# Sequence changes in a nanobody against a Halomonas META domain-containing protein

The nanobody covered a surface of β-strands and adjoining loops on a META domain-containing protein from Halomonas. Hydrophobic side chains lay there among arginines and polar loop residues.

Target sequence: MLAACSSAPKDTAETPVADDAKLYGPVVGERWNLLLVGTNERLSLPETPFFRIGKDGRVSGHDGCNRFTGRVQLGDNERIAFSELASTRMACPDQESVQRVTAMLENAYRYLIDHDRLVFFGPDSRVLGGWRQAN

Starting nanobody: QVQLQESGGGLEQPGGSLRLSCATSGVTSSIGAVGWYRQAPGKQRELVATFFKNGPPNYADFVEGRFTISRDNAKNTVYLQMNGLRPEDTAVYYCHALVISPDDENLDEYWGQGTQVTVSS

Structure prediction before any mutation:
């Protein structure tokens, strides 16, 4: 009957799926300073690149010349993905080095933390670079 | 000093199986990654499978479920079980480790001598 079709419509208030879920884990909340590109190369930039991942899935930092922001997702098994990286546009004497920093973040697939060291790996398990936790 | 020793290579028929072993020794720091690469004559060395320190194994696409990497931490040994071997799997297989040391800002990579795998055509 019509009345039996009690529009138990679940609508407006509904989708509070874990949309307030916060990121957790040793990579979150800390400031990470660039140490290496690859396994042994140090960059010389006006500022040491760094980033911090917020519990809200946003990342902010500095690419060596400009501040940047973006988003980050963490998954099972130390999966990591940066996206939507956008930077300010101050003049930069070494854009090639900056692009290597941002490419490292854009290509990160898994991470590893050992004490105060953070290492990013690409999808092919190659080392992309390493970071050190700021004190 | 870190050393990696592979064993278990050999000659097999298509569809056959081999199990490679890599014994690790001399590690006084953290192993960040450990696994297997291969190099066929005239080709670049390529990933086969690797463990990250706390993560599951990662496999190259060409493995297609035929190989399984495993480890026995009590024996400091990493294994590669290779099933469904094909002639194109013919290569030297190298054990590889990435070591992270608190005393060295660089990341250190180590390679074994390699073990030959040959699959007849």

Residues were numbered sequentially along each chain, without an antibody numbering scheme. Nothing was measured in a laboratory: all structures and outcomes were computed. Each round changed the binder's parent sequence, the best design up to that point.

## Round 1

CDR2 received N to D at position 54, G to A at 55 and P to Y at 56. The first two had grazed target E78, while P56 had rested on target N77 and hydrogen-bonded through its backbone to target R110. The modelled complex seemed about as tightly bound, and the parent stayed. Y56 only brushed N77 and lost the bond, suggesting that these contacts were dispensable.

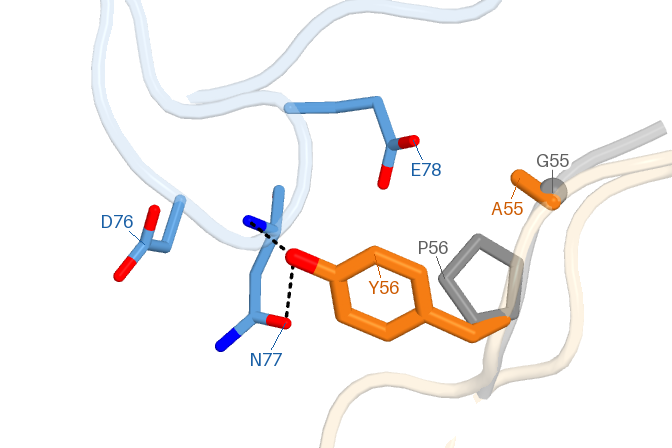
P to Y at position 56 and G to A at 55 near target D76, N77 and E78, with old side chains gray, new ones orange and target residues blue. Throughout, dashed lines are the polar contacts of just the one model drawn; the text counts only contacts that most of the models share.

## Round 2

The changes were N to D at position 58 (CDR2) and E to D at 105 (CDR3). N58 had hydrogen-bonded to target S125, and E105 had formed salt bridges with target R42 and R132. The pair was predicted to outperform the parent and was carried forward. D105 kept both bridges, and D58 added one with target R110, a plausible source of the gain.

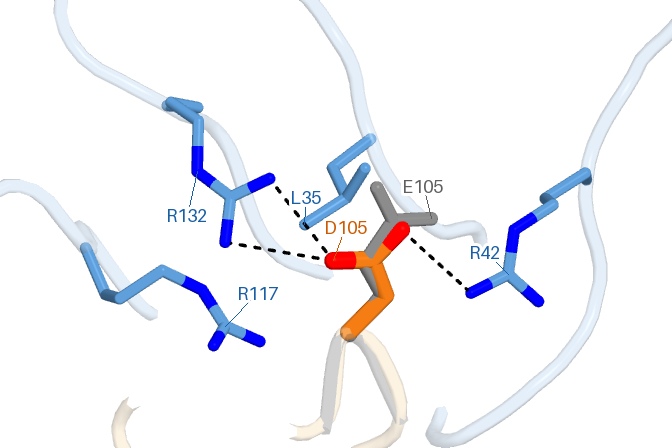
E to D at position 105, with target L35, R42, R117 and R132.

## Round 3

This round combined P to E at position 57, I to L at 100 and N to Y at 106. P57 had grazed target R110, I100 had touched target D114, and N106 had touched target N40 and hydrogen-bonded to target R42. Predicted binding fell sharply, and the set was dropped. Y106 reached target L36 but lost the R42 bond, and binder S30 and D105 each lost a hydrogen bond. No single cause was isolated.

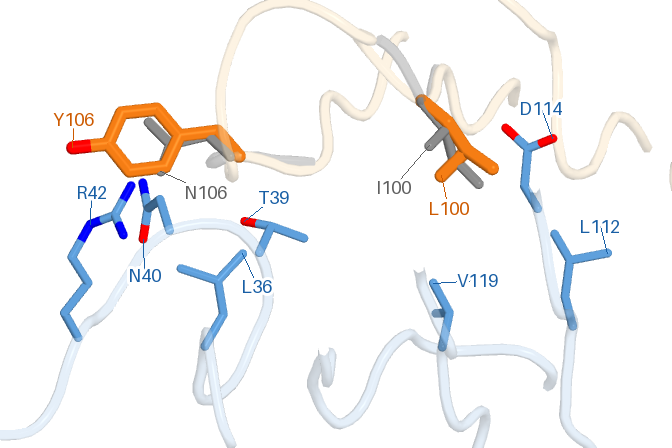
N to Y at position 106 and I to L at 100, with target L36, N40, R42 and D114.

## Round 4

The changes were D to Y at position 58, L to H at 98, D to N at 104 and L to V at 107. On the target, D58 had paired with R110, L98 had covered F121 and V127, D104 had bonded to R117, and L107 had nestled against L36, T39 and V119. The modelled complex seemed far more loosely bound, so the parent stayed. The R110 bridge and that R117 bond disappeared, H98 left F121, and V107 kept only a backbone bond to T39. Lost charge pairing and packing probably both contributed.

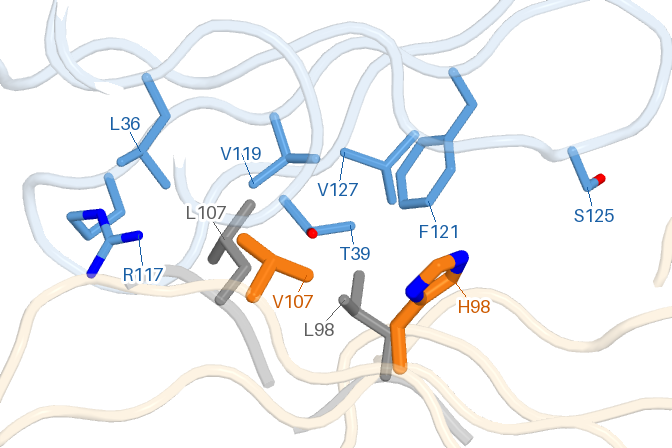
L to V at position 107 and L to H at 98, with target L36, T39, V119, F121 and V127.

## Round 5

CDR3 received I to F at position 100, D to G at 105 and L to T at 107. These residues had met target D114, the R42/R132 pair and the L36/V119 patch, respectively. The set was predicted to underperform the parent badly and was discarded. F100 added contacts with target L112 and V119, which apparently could not offset the salt bridges lost at 105 and the hydrophobic packing lost at 107.

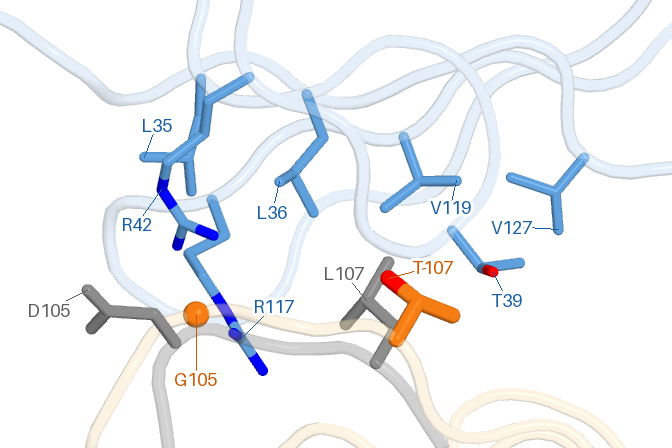
L to T at position 107 and D to G at 105, with target L35, L36, R42 and V119.

## Round 6

N to D at position 54 accompanied D to E at 105. The N54 backbone had bonded to target R110, and D105 had bridged target R42 and R132. Predicted binding was essentially unchanged, and the parent was retained. D54 lost steady contact, while E105 preserved both bridges. Either acid seemed to serve, pointing to position 58 as the source of the gain in round 2.

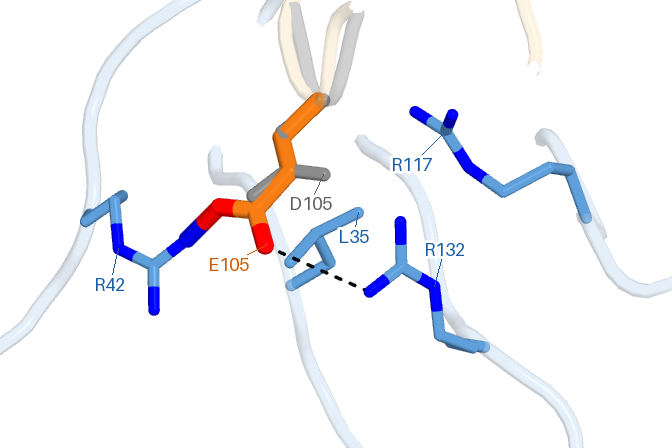
D to E at position 105, with target L35, R42, R117 and R132.

## Round 7

The changes were P to S at position 56, which had contacted target N77 and R110, and E to D at 109, which had lain against target T39. The modelled complex seemed just as tightly bound, and neither was kept. S56 retained the backbone bond to R110, D109 scarcely reached T39, and binder D58 gained a bridge to target R79. These differences may have balanced out.

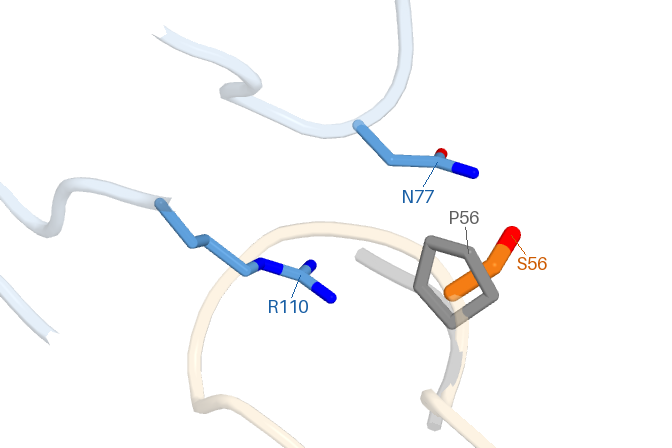
P to S at position 56, with target N77 and R110.

## Round 8

This round made N to W at position 54, N to T at 106 and L to T at 107. Their target partners had been R110, the N40/R42 loop and the L36/T39/V119 patch, respectively. The set ranked far below the parent in prediction and was rejected. The binder could not be placed reliably, so contacts offered no explanation, although T107 had also featured in round 5.

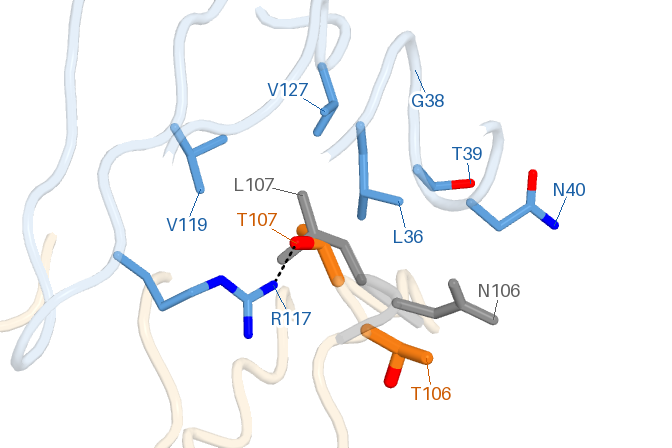
L to T at position 107 and N to T at 106, with target L36, T39, N40 and V119.

## Round 9

The changes were F to S at position 52, N to M at 54, D to I at 58 and I to R at 100. The first three had contacted target R110, with F52 also covering target F121, and I100 had touched target D114. Predicted binding dropped steeply, leaving the parent in place. The binder shifted: S52 made no steady contact, and R100 paired with target E47. Removing the ring and the acid together may have unseated CDR2.

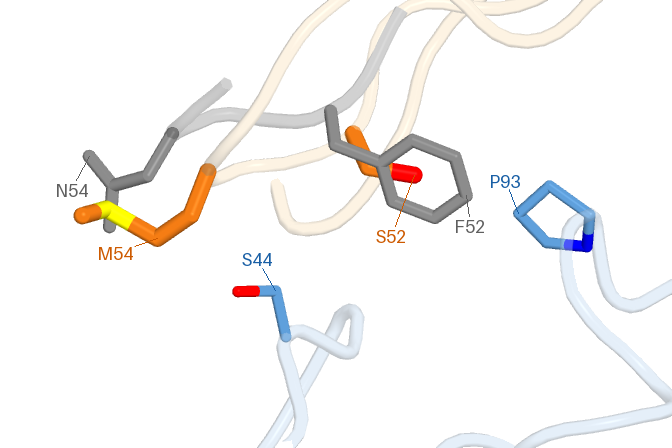
N to M at position 54 and F to S at 52, with target S44 and P93.

## Round 10

F to L at position 52 came with D to S at both 104 and 105. On the target, F52 had covered R110 and F121, D104 had bonded to R117, and D105 had bridged R42 and R132. The modelled complex seemed more loosely bound, and the set was dropped. L52 and S104 kept their predecessors' contacts, making the missing salt bridges at 105 the likeliest cause.

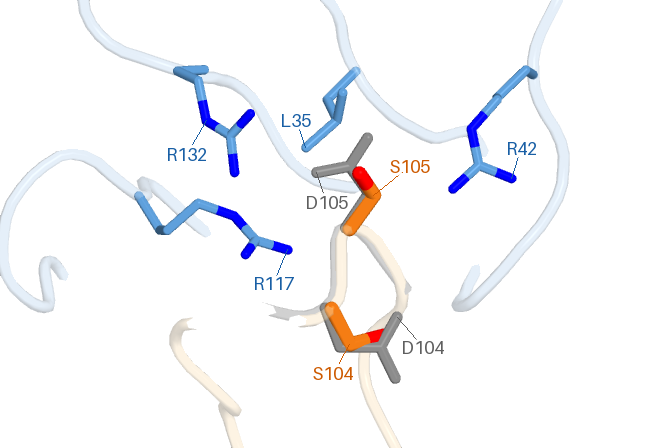
D to S at positions 104 and 105, with target L35, R42, R117 and R132.

## Round 11

The changes were F to E at position 52, D to H at 58, D to A at 105 and E to Q at 109. The old residues had engaged target R110 and F121 (52), R110 (58), R42 and R132 (105), and T39 (109). The set was predicted to fall far short of the parent, which stayed. The bridges at 58 and 105 vanished, and E52 sat near target E78, where like charges probably repelled.

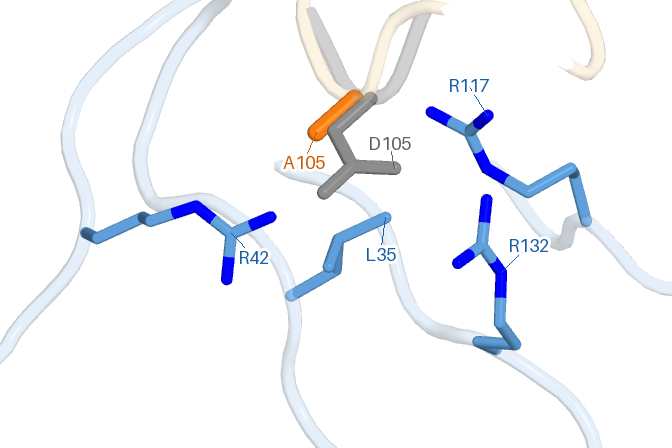
D to A at position 105, with target L35, R42, R117 and R132.

## Round 12

CDR3 received L to T at position 98, S to T at 101 and D to N at 105. Their target partners had been F121 and V127, R117, and the R42/R132 pair, respectively. Predicted binding was greatly reduced, and nothing was kept. T98 still packed, but T101 lost its backbone bond and N105 managed only a hydrogen bond to R42. Asparagine resembles aspartate in shape, so charge probably mattered.

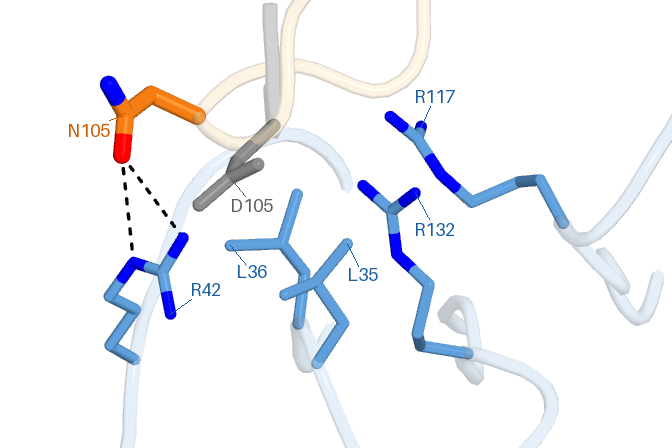
D to N at position 105, with target L35, R42, R117 and R132.

## Round 13

The changes were S to A at position 30, V to I at 34, N to S at 54 and I to L at 100. S30 and I100 had contacted target D114, N54 had bonded to target R110, and V34 had no steady partner. The modelled complex seemed about as tightly bound, so the parent stayed. S54 and L100 preserved their contacts, and the hydrogen bond lost at 30 appeared expendable.

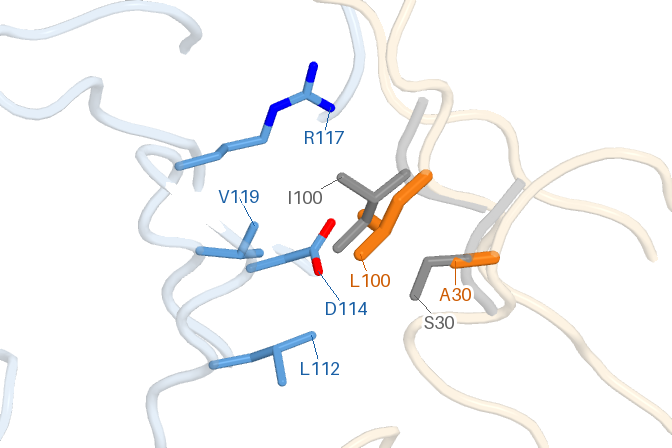
I to L at position 100 and S to A at 30, with target L112, D114, R117 and V119.

## Round 14

This round combined G to A at position 32, P to S at 56 and L to F at 107. On the target, G32 had grazed L112, P56 had met N77 and R110, and L107 had occupied the L36/T39/V119 patch. The set was predicted to outperform the parent and replaced it. A32 settled against L112, S56 hydrogen-bonded to N77, and F107 extended to target V127 and G130. Since S56 had brought no evident gain in round 7, fuller hydrophobic packing was the likelier reason.

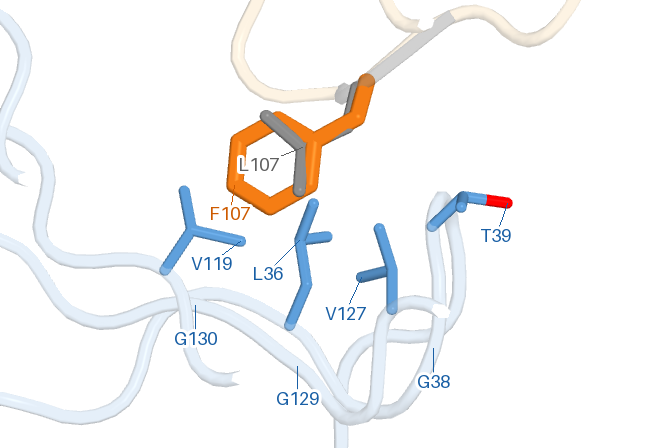
L to F at position 107, with target L36, T39, V119, V127 and G130.

## Round 15

The changes were A to T at position 33, K to R at 53, N to F at 106 and D to Y at 108. K53 had paired with target D114, N106 had touched target N40, and the others had no steady partner. Predicted binding improved, and all four were carried forward. T33 reached target F121, R53 kept the bridge, F106 added target L36, and Y108 remained out of contact. Broader hydrophobic coverage may have helped, though no change was isolated.

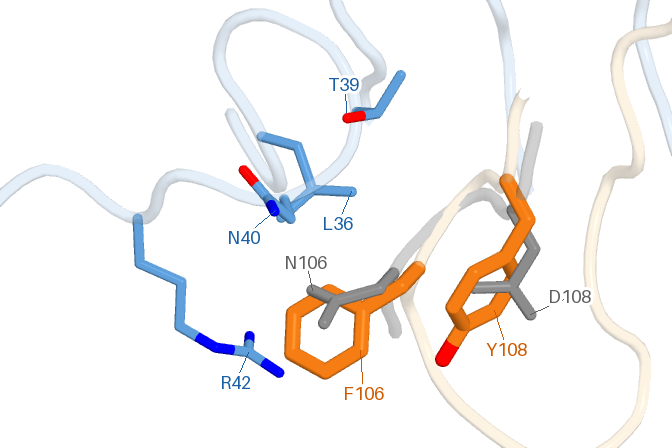
N to F at position 106 and D to Y at 108, with target L36, T39, N40 and R42.

## Round 16

This round made F to S at position 52, P to W at 57, D to F at 105 and F to L at 106. On the target, F52 had covered R110, F121 and S125, P57 had grazed R110, D105 had bridged R42 and R132, and F106 had met L36 and N40. The modelled complex seemed much more loosely bound, and the parent stayed. L106 kept its contacts and W57 reached target N77, but S52 lost its packing and F105 could form no salt bridges, probably the decisive losses.

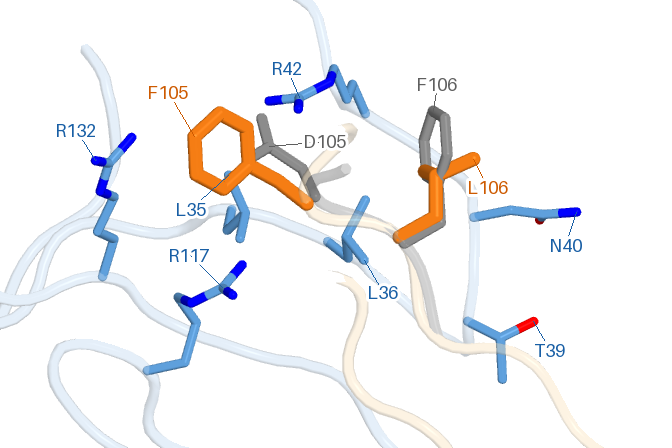
D to F at position 105 and F to L at 106, with target L35, L36, N40, R42 and R132.

## Round 17

The changes were L to Q at position 98 and F to H at 107, both of which had covered the target's hydrophobic surface around V127. The pair was predicted to underperform the parent and was discarded. Both still packed and added hydrogen bonds to the target backbone, Q98 at S125 and V127 and H107 at G38. Those bonds may not have repaid the cost of burying polar groups.

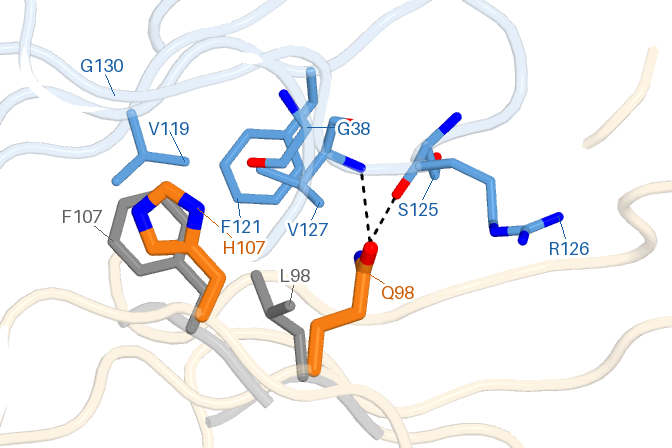
F to H at position 107 and L to Q at 98, with target G38, V119, F121, S125 and V127.

## Round 18

The changes were F to Y at position 52, D to Q at 58, D to L at 104 and F to M at 106. The old residues had engaged target R110, F121 and S125 (52), R110 (58), R117 (104), and L36 and N40 (106). Predicted binding was reduced, and the parent was retained. Y52 and Q58 hydrogen-bonded to S125, but the R110 bridge, the R117 bonds from binder 101 and 104, and the L36 contact at 106 were lost, which probably outweighed the gains.

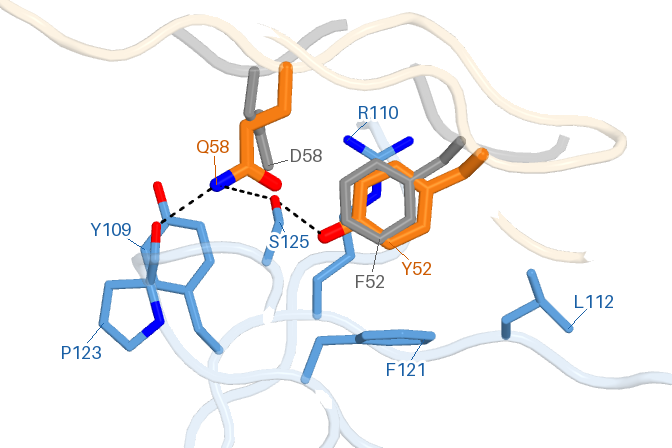
F to Y at position 52 and D to Q at 58, with target Y109, R110, F121 and S125.

## Final design and what the predictions favored

The best design emerged from round 15 and also carried the changes from rounds 2 and 14. It had a confidently modelled interface and was predicted to bind far better than the start.

Final nanobody: QVQLQESGGGLEQPGGSLRLSCATSGVTSSIATVGWYRQAPGKQRELVATFFRNGSPDYADFVEGRFTISRDNAKNTVYLQMNGLRPEDTAVYYCHALVISPDDDFFYEYWGQGTQVTVSS

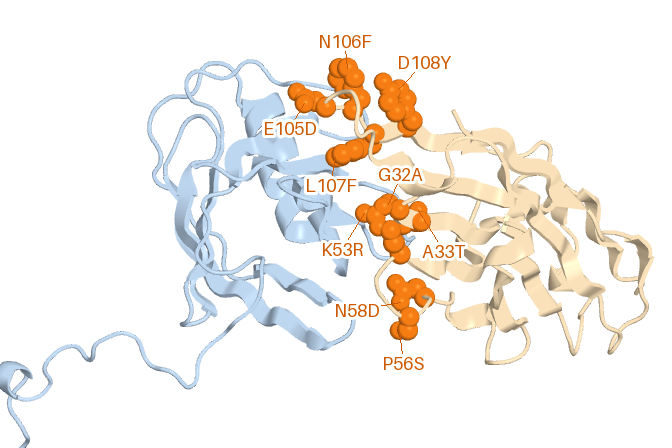
The whole final complex, with the target pale blue, the binder pale orange and side chains that differ from the start as orange spheres.

Because changes came in groups, preferences at single positions remained inferences. The predictions favored acids facing the target's arginines: aspartate at binder position 58 for R110, and aspartate or glutamate at 105 for R42 and R132. They also favored hydrophobic cover from binder F52 and L98 over target F121, F107 across target L36, V119 and V127, and F106 beside target L36. Binder A32 and T33 added packing, R53 paired with target D114, and CDR3 backbone bonds held target T39 and R117. Binder positions 30, 54 and 56 tolerated some variation. The predictions argued against removing the charge at 58 or 105, and against smaller or more polar side chains at 52, 98 and 107, even where these offered new hydrogen bonds.